# Changing a minibinder against a tautomerase

The binder covered a mixed surface on a tautomerase from Pseudomonadota: helices exposing valine and methionine among polar side chains, and neighbouring loops carrying arginines.

Target sequence: MPLALIETCRKRTDDEIEQLLQAVYEAQLNAFNVPASDRQLRYVEHNPKWFFTPPDSSENFILITIQLFSGRTDVAKQMLYQEIIKRLGALGIHEIDIFIGLIESPRENWCIRNGRPAP

Starting binder sequence: GPIDFIAKGNKIYALVPEIDDEGKEYLLLLVYDKKTGTLYNEINGKSRFSMKVSKEEFARMMRRLFEQFKVPDIEEAAERLARVLES

All structures and binding outcomes here were computed, with no experimental measurements behind them. Each design was made from, and compared with, the best design so far. Residues belong to the binder unless assigned to the target.

## Glutamate 22 to tyrosine, asparagine 41 to methionine

Glu22, in a loop, formed a salt bridge with target Arg113, and strand residue Asn41 touched target Met79. Predicted binding was stronger, and both changes were kept. Tyr22 lay against target Pro35, Asp38 and Arg113 and hydrogen-bonded to that aspartate, while Met41 still met target Met79. The broad ring, the greasier methionine or both may have improved packing.

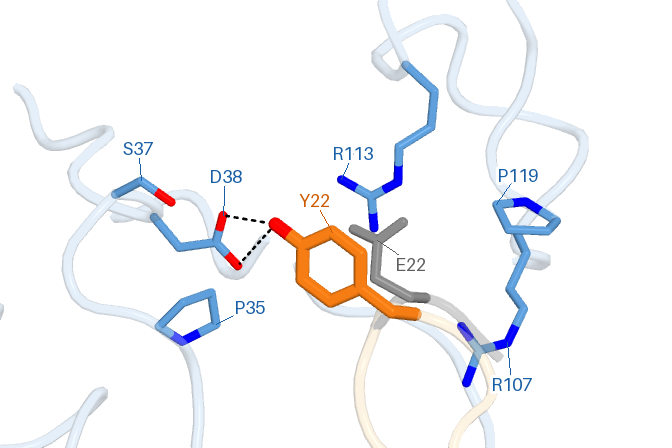
Glutamate 22 to tyrosine near target Pro35, Asp38 and Arg113, with the old side chain gray, the new orange and target residues blue. Throughout, dashed lines are the polar contacts of just the one model drawn; the text counts only contacts that most of the models share.

## Valine 16 to arginine, arginine 48 to threonine, methionine 51 to serine, leucine 65 to asparagine

Val16 and Leu65 covered target Val75, Arg48 bonded to target Asn30 and Asn33, and Met51 touched target Gln82. The calculation strongly disfavored this design and found no reliable placement for it. Polar groups around an exposed valine may have contributed.

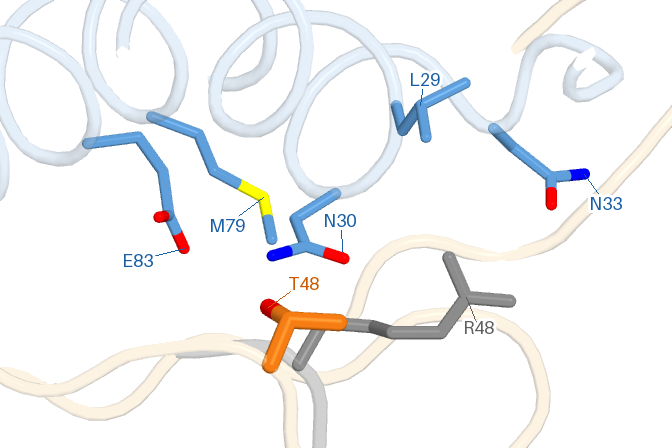
Arginine 48 to threonine near target Asn30 and Asn33.

## Aspartates 20 and 21 to tryptophan, arginine 48 to threonine, arginine 64 to histidine

Asp20's backbone bonded to target Arg107, and Arg48 to the target asparagines. Asp21 and Arg64 paired with target Arg72 and Asp74, respectively. Predicted binding was much weaker. The modelled arrangement was uncertain, but added bulk and lost charge pairs were plausible causes.

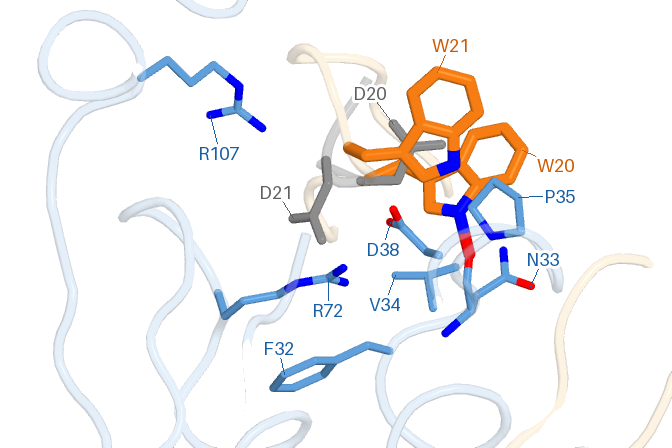
Aspartates 20 and 21 to tryptophan near target Arg72 and Arg107.

## Aspartate 20 to glutamine, methionine 41 and arginine 48 to phenylalanine, glutamine 68 to tyrosine

In order, the old residues contacted target Arg107, Met79, Asn33 and Thr73. The design scored far below the best so far. Without a dependable complex, crowding by the new rings remained a guess.

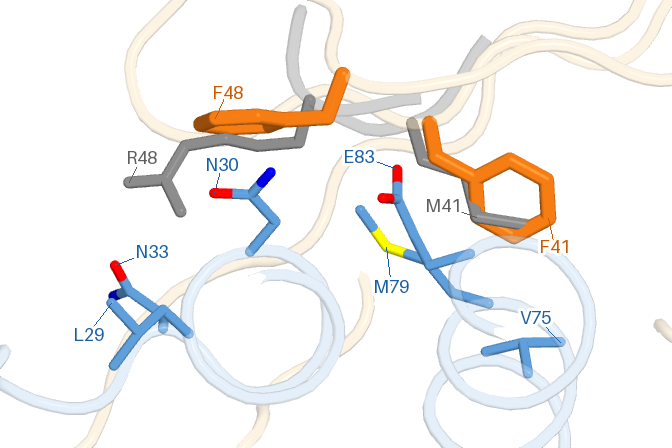
Arginine 48 and methionine 41 to phenylalanine near target Asn33 and Met79.

## Tyrosine 26 to alanine, arginine 48 to glutamate

Both strand residues contacted target Asn33, and Tyr26 also hydrogen-bonded to target Arg72. The predicted effect was negative. Ala26 only grazed target Asn33, and Glu48 hardly reached target Met79, suggesting that the lost packing and hydrogen bonds mattered.

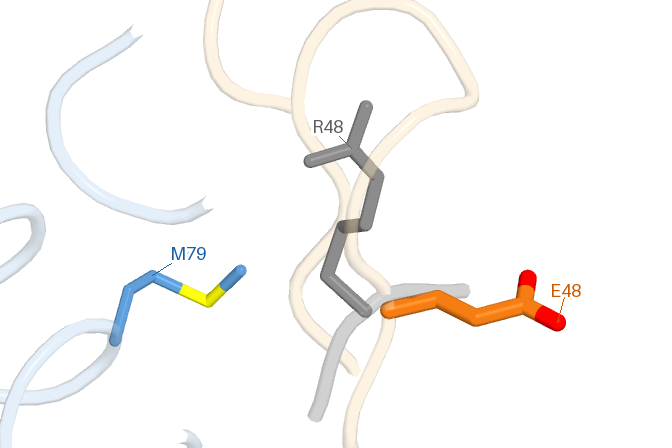
Arginine 48 to glutamate near target Met79, with the old binder overlaid on the new pose.

## Leucine 28 to methionine, phenylalanine 49 to alanine

From their strands, both residues touched target Met79, and Phe49 also reached target Gln82 and Glu83. Predicted binding was much stronger, and both changes were carried forward. Ala49 retained target Met79 and Glu83, while Met28 made only glancing contacts. Leu39, Met41 and Met51 gained packing, so removing the ring may have let the sheet settle against the target helices, though neither change was tested alone.

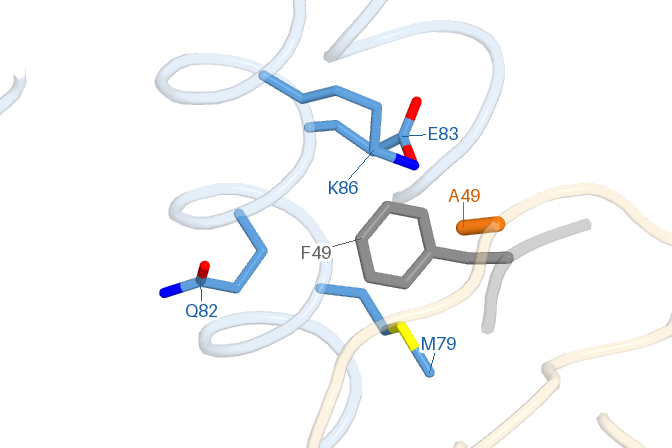
Phenylalanine 49 to alanine near target Met79, Gln82 and Glu83.

## Aspartate 21 and tyrosine 22 to glutamine, glycine 23 to tryptophan, phenylalanine 69 to asparagine

Asp21 paired with target Arg72, Tyr22 bonded to target Asp38, Gly23 brushed target Arg107, and binder Phe69 touched target Thr73. This combination was disfavored by the calculation. Trp23 gained packing against target Arg107, which apparently could not offset losing the salt bridge and the contacts of both original rings.

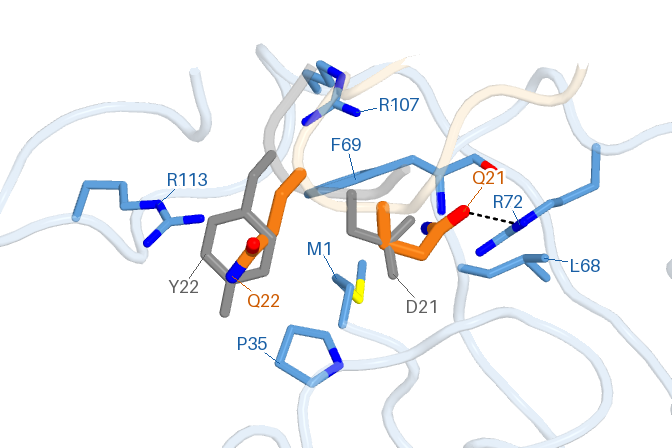
Aspartate 21 and tyrosine 22 to glutamine near target Pro35, Arg72 and Arg113.

## Tyrosine 22 to glutamate, alanine 49 to phenylalanine, methionine 61 to isoleucine, glutamine 68 to arginine

Tyr22 covered target Pro35 and Ala49 target Met79. From the first helix, Met61 touched target Val75 and Gln78, and Gln68 target Thr73. The predicted effect was strongly negative. Arg68 bonded to the target backbone, but Ile61 lost target Gln78. Restoring the starting residues at 22 and 49 probably undid earlier gains, even though Phe49 touched more of the target.

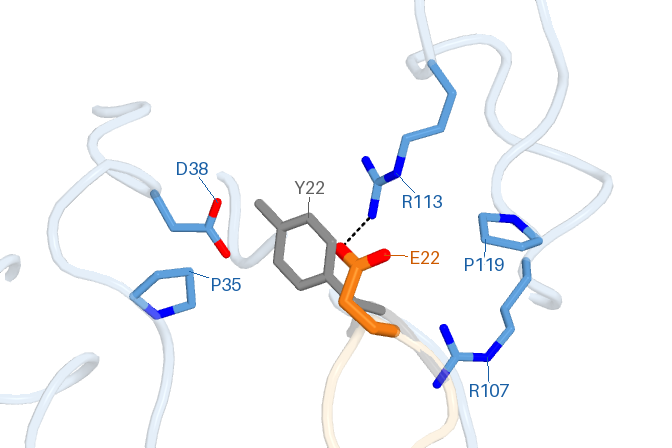
Tyrosine 22 to glutamate near target Pro35, Asp38 and Arg113.

## Isoleucine 6 to valine, asparagine 10 to aspartate

Neither strand residue Ile6 nor loop residue Asn10 consistently touched the target. Predicted binding was essentially unchanged, presumably because the replacements also lay outside the interface. They were not kept.

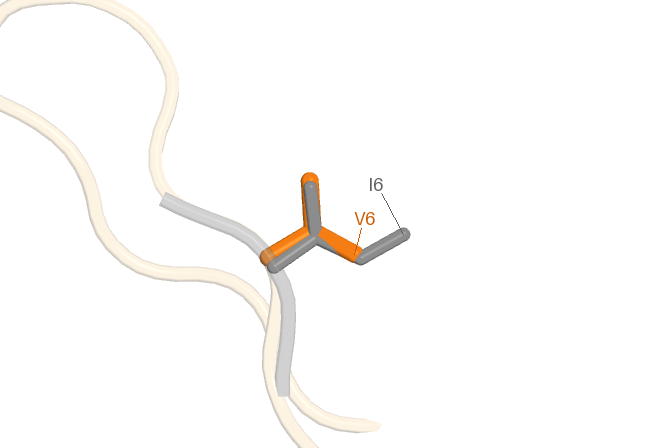
Isoleucine 6 to valine, with no target residue nearby.

## Isoleucine 19 to arginine, leucine 30 to histidine, arginine 64 to leucine, leucine 65 to phenylalanine

Ile19 skimmed target Arg107, both leucines touched target Val75, and Arg64 paired with target Asp74. The result scored far below the best design so far. Arg19 sat against target Arg107, His30 stayed on target Val75, and positions 64 and 65 lost steady contact. Charge repulsion and the broken salt bridge were likely costs.

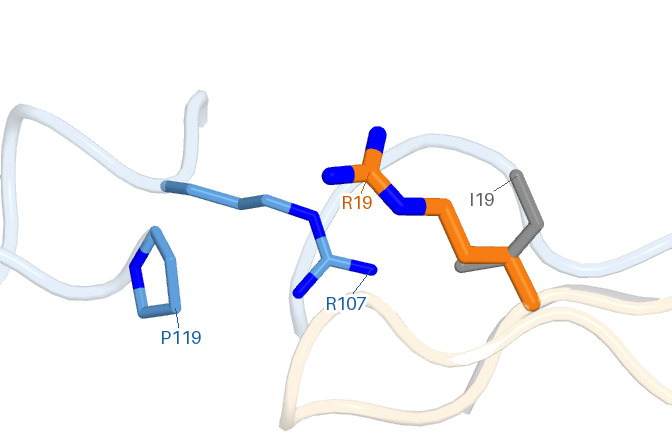
Isoleucine 19 to arginine near target Arg107 and Pro119.

## Tyrosine 26 to histidine, alanine 49 to lysine

Tyr26 hydrogen-bonded to the target's Arg72 and Phe32 backbone, while Ala49 faced target Met79 and Glu83. Predicted binding became far weaker. His26 held no steady contact, and Lys49 lay against target Asn30 and Met79. Histidine probably lacked the reach, while lysine may have been too large.

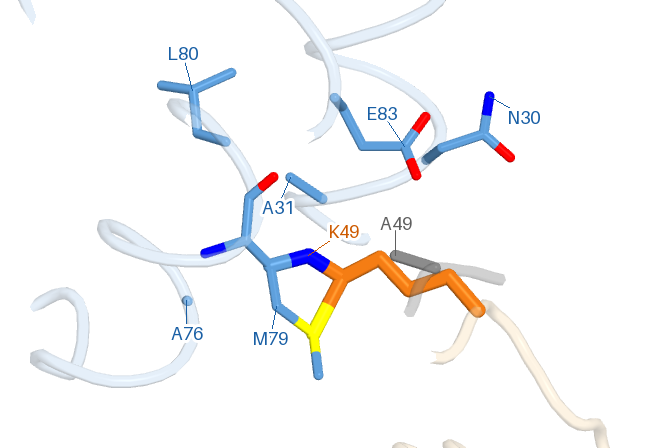
Alanine 49 to lysine near target Asn30, Met79 and Glu83.

## Aspartate 20 to glutamate, tyrosine 26 to isoleucine

Asp20 held target Arg107 through its backbone, and Tyr26 contacted target Phe32, Asn33 and Arg72. The calculation disfavored the pair. Glu20 added a hydrogen bond to target Asn33, which Ile26 also touched. Isoleucine cannot replace tyrosine's hydrogen bonds, a likely reason for the decline.

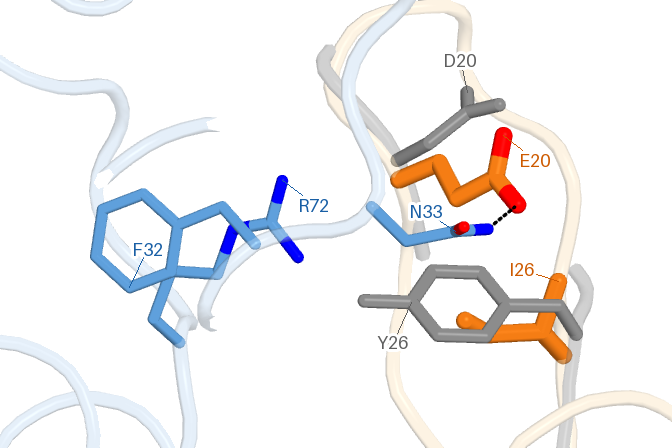
Tyrosine 26 to isoleucine and aspartate 20 to glutamate near target Phe32, Asn33 and Arg72.

## Lysine 8 to glutamate, alanine 82 to arginine

Lys8, on the first strand, and Ala82, on the second helix, had no lasting target contacts. The design scored about level with the best so far and was set aside. The new charges likewise found no target partners.

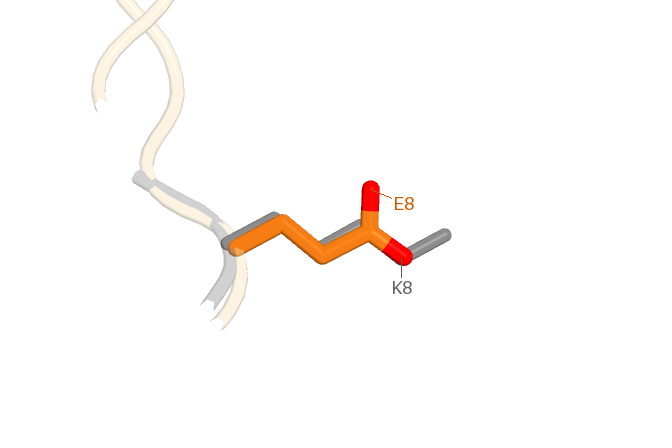
Lysine 8 to glutamate, with no target residue nearby.

## Aspartate 21 to tryptophan, methionine 51 to asparagine

Asp21 sat against target Met1, Phe69 and Arg72, while Met51 spanned target Gln78, Met79 and Gln82. A large negative effect was predicted. Trp21 reached target Ile112 but lost the salt bridge, and Asn51 retained only target Gln82. Tyr22 lost target Pro35 and Asp38, perhaps displaced by its bulky neighbour.

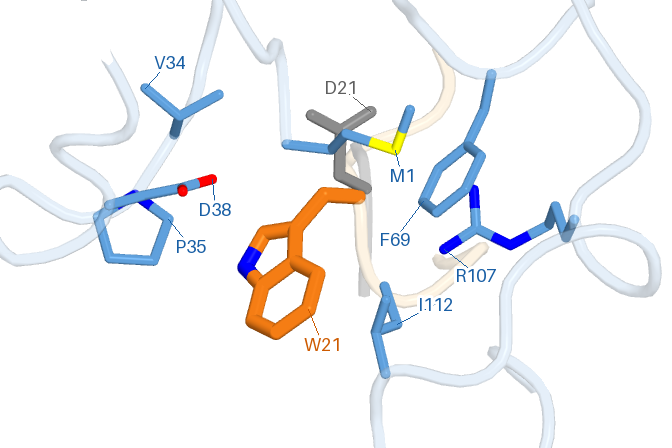
Aspartate 21 to tryptophan near target Phe69 and Ile112.

## Aspartate 21 to phenylalanine, tyrosine 26 to tryptophan

Both old side chains made polar contacts with target Arg72. Predicted binding was much weaker. Phe21 touched target Met1, Pro35 and Ile112, and Trp26 target Asn33, but neither held the arginine, and Tyr22 again lost contacts. Aromatic packing seemed a poor substitute for those polar bonds.

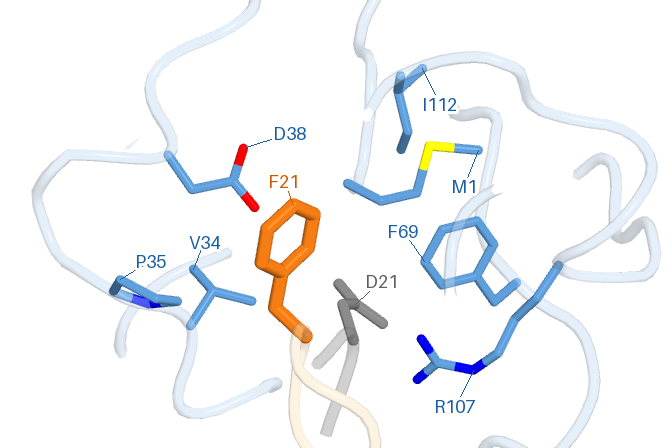
Aspartate 21 to phenylalanine near target Met1, Pro35 and Ile112.

## Isoleucine 43 and methionine 61 to lysine

Strand residue Ile43 rested on target Asn33, and Met61 on target Val75 and Gln78. This design scored below the best so far. The lysines hydrogen-bonded to target Asn33 and Gln78, respectively, but partly burying their charges may have cost more than the bonds returned.

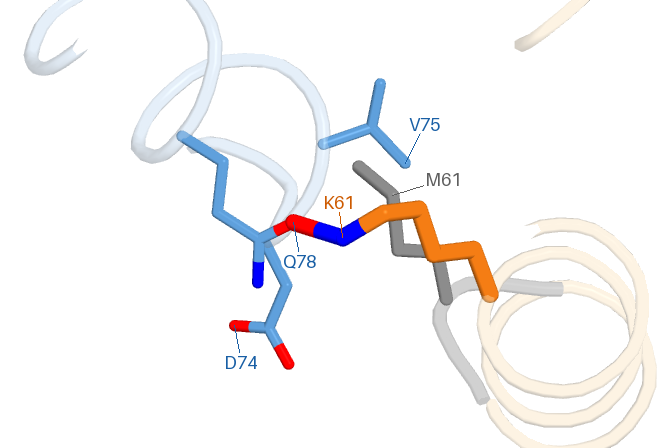
Methionine 61 to lysine near target Val75 and Gln78.

## Glutamate 42 to lysine, serine 47 to threonine, arginine 64 to lysine, arginine 80 to glutamate

Only Arg64 steadily contacted the target, at its Asp74. The calculation favored this design, and all four changes were kept. Lys64 preserved the salt bridge and the others stayed out of contact, so the contacts did not explain the gain.

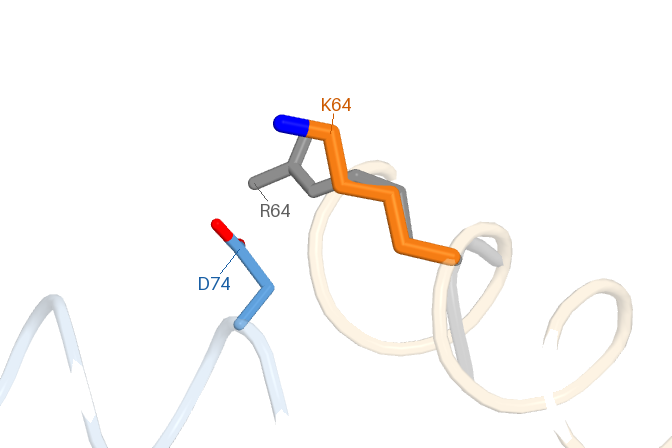
Arginine 64 to lysine near target Asp74.

## Glutamate 18 to alanine, aspartate 21 to glycine, isoleucine 43 to tyrosine, alanine 49 to leucine

Both acids paired with target Arg72, and Glu18 also bonded to target Thr73. Ile43 touched target Asn33, and Ala49 target Met79. Predicted binding was far weaker. Ala18 lost contact, Gly21 made backbone bonds to target Met1 and Phe32, Tyr43 kept target Asn33, and Leu49 packed more widely. Losing both salt bridges probably outweighed any gains.

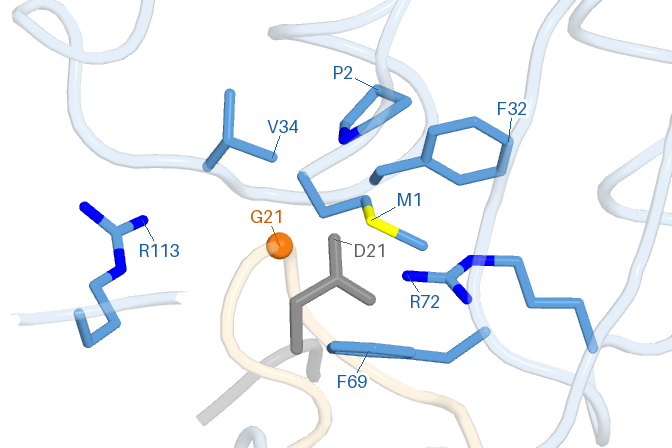
Aspartate 21 to glycine near target Met1, Phe32 and Arg72.

## What the predictions favored

The best design overall scored far above the start. It carried Tyr22, Met28, Met41, Lys42, Thr47, Ala49, Lys64 and Glu80.

Final binder sequence: GPIDFIAKGNKIYALVPEIDDYGKEYLMLLVYDKKTGTLYMKINGKTRASMKVSKEEFARMMRKLFEQFKVPDIEEAAEELARVLES

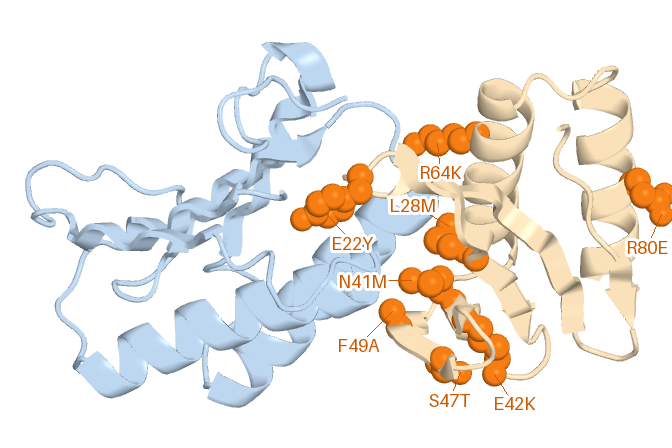
The final complex, with the target pale blue, the binder pale orange and changed side chains as orange spheres.

Because changes came in groups, preferences at single positions remained inferences. Against the target's loops, the predictions favored acids at binder positions 18 and 21 beside target Arg72, and tyrosines at 22 and 26 that both packed and hydrogen-bonded. Arg48 supplied polar contacts around target Asn33.

Over target Val75 and Met79, they favored nonpolar side chains at binder positions 30, 41, 51, 61 and 65, with a small residue at 49 and a positive charge at 64 facing target Asp74. The features to avoid, by these predictions, were bulk at 21 or 49, lost hydrogen bonds at 26, a positive charge beside target Arg107, and polar replacements over the nonpolar patch.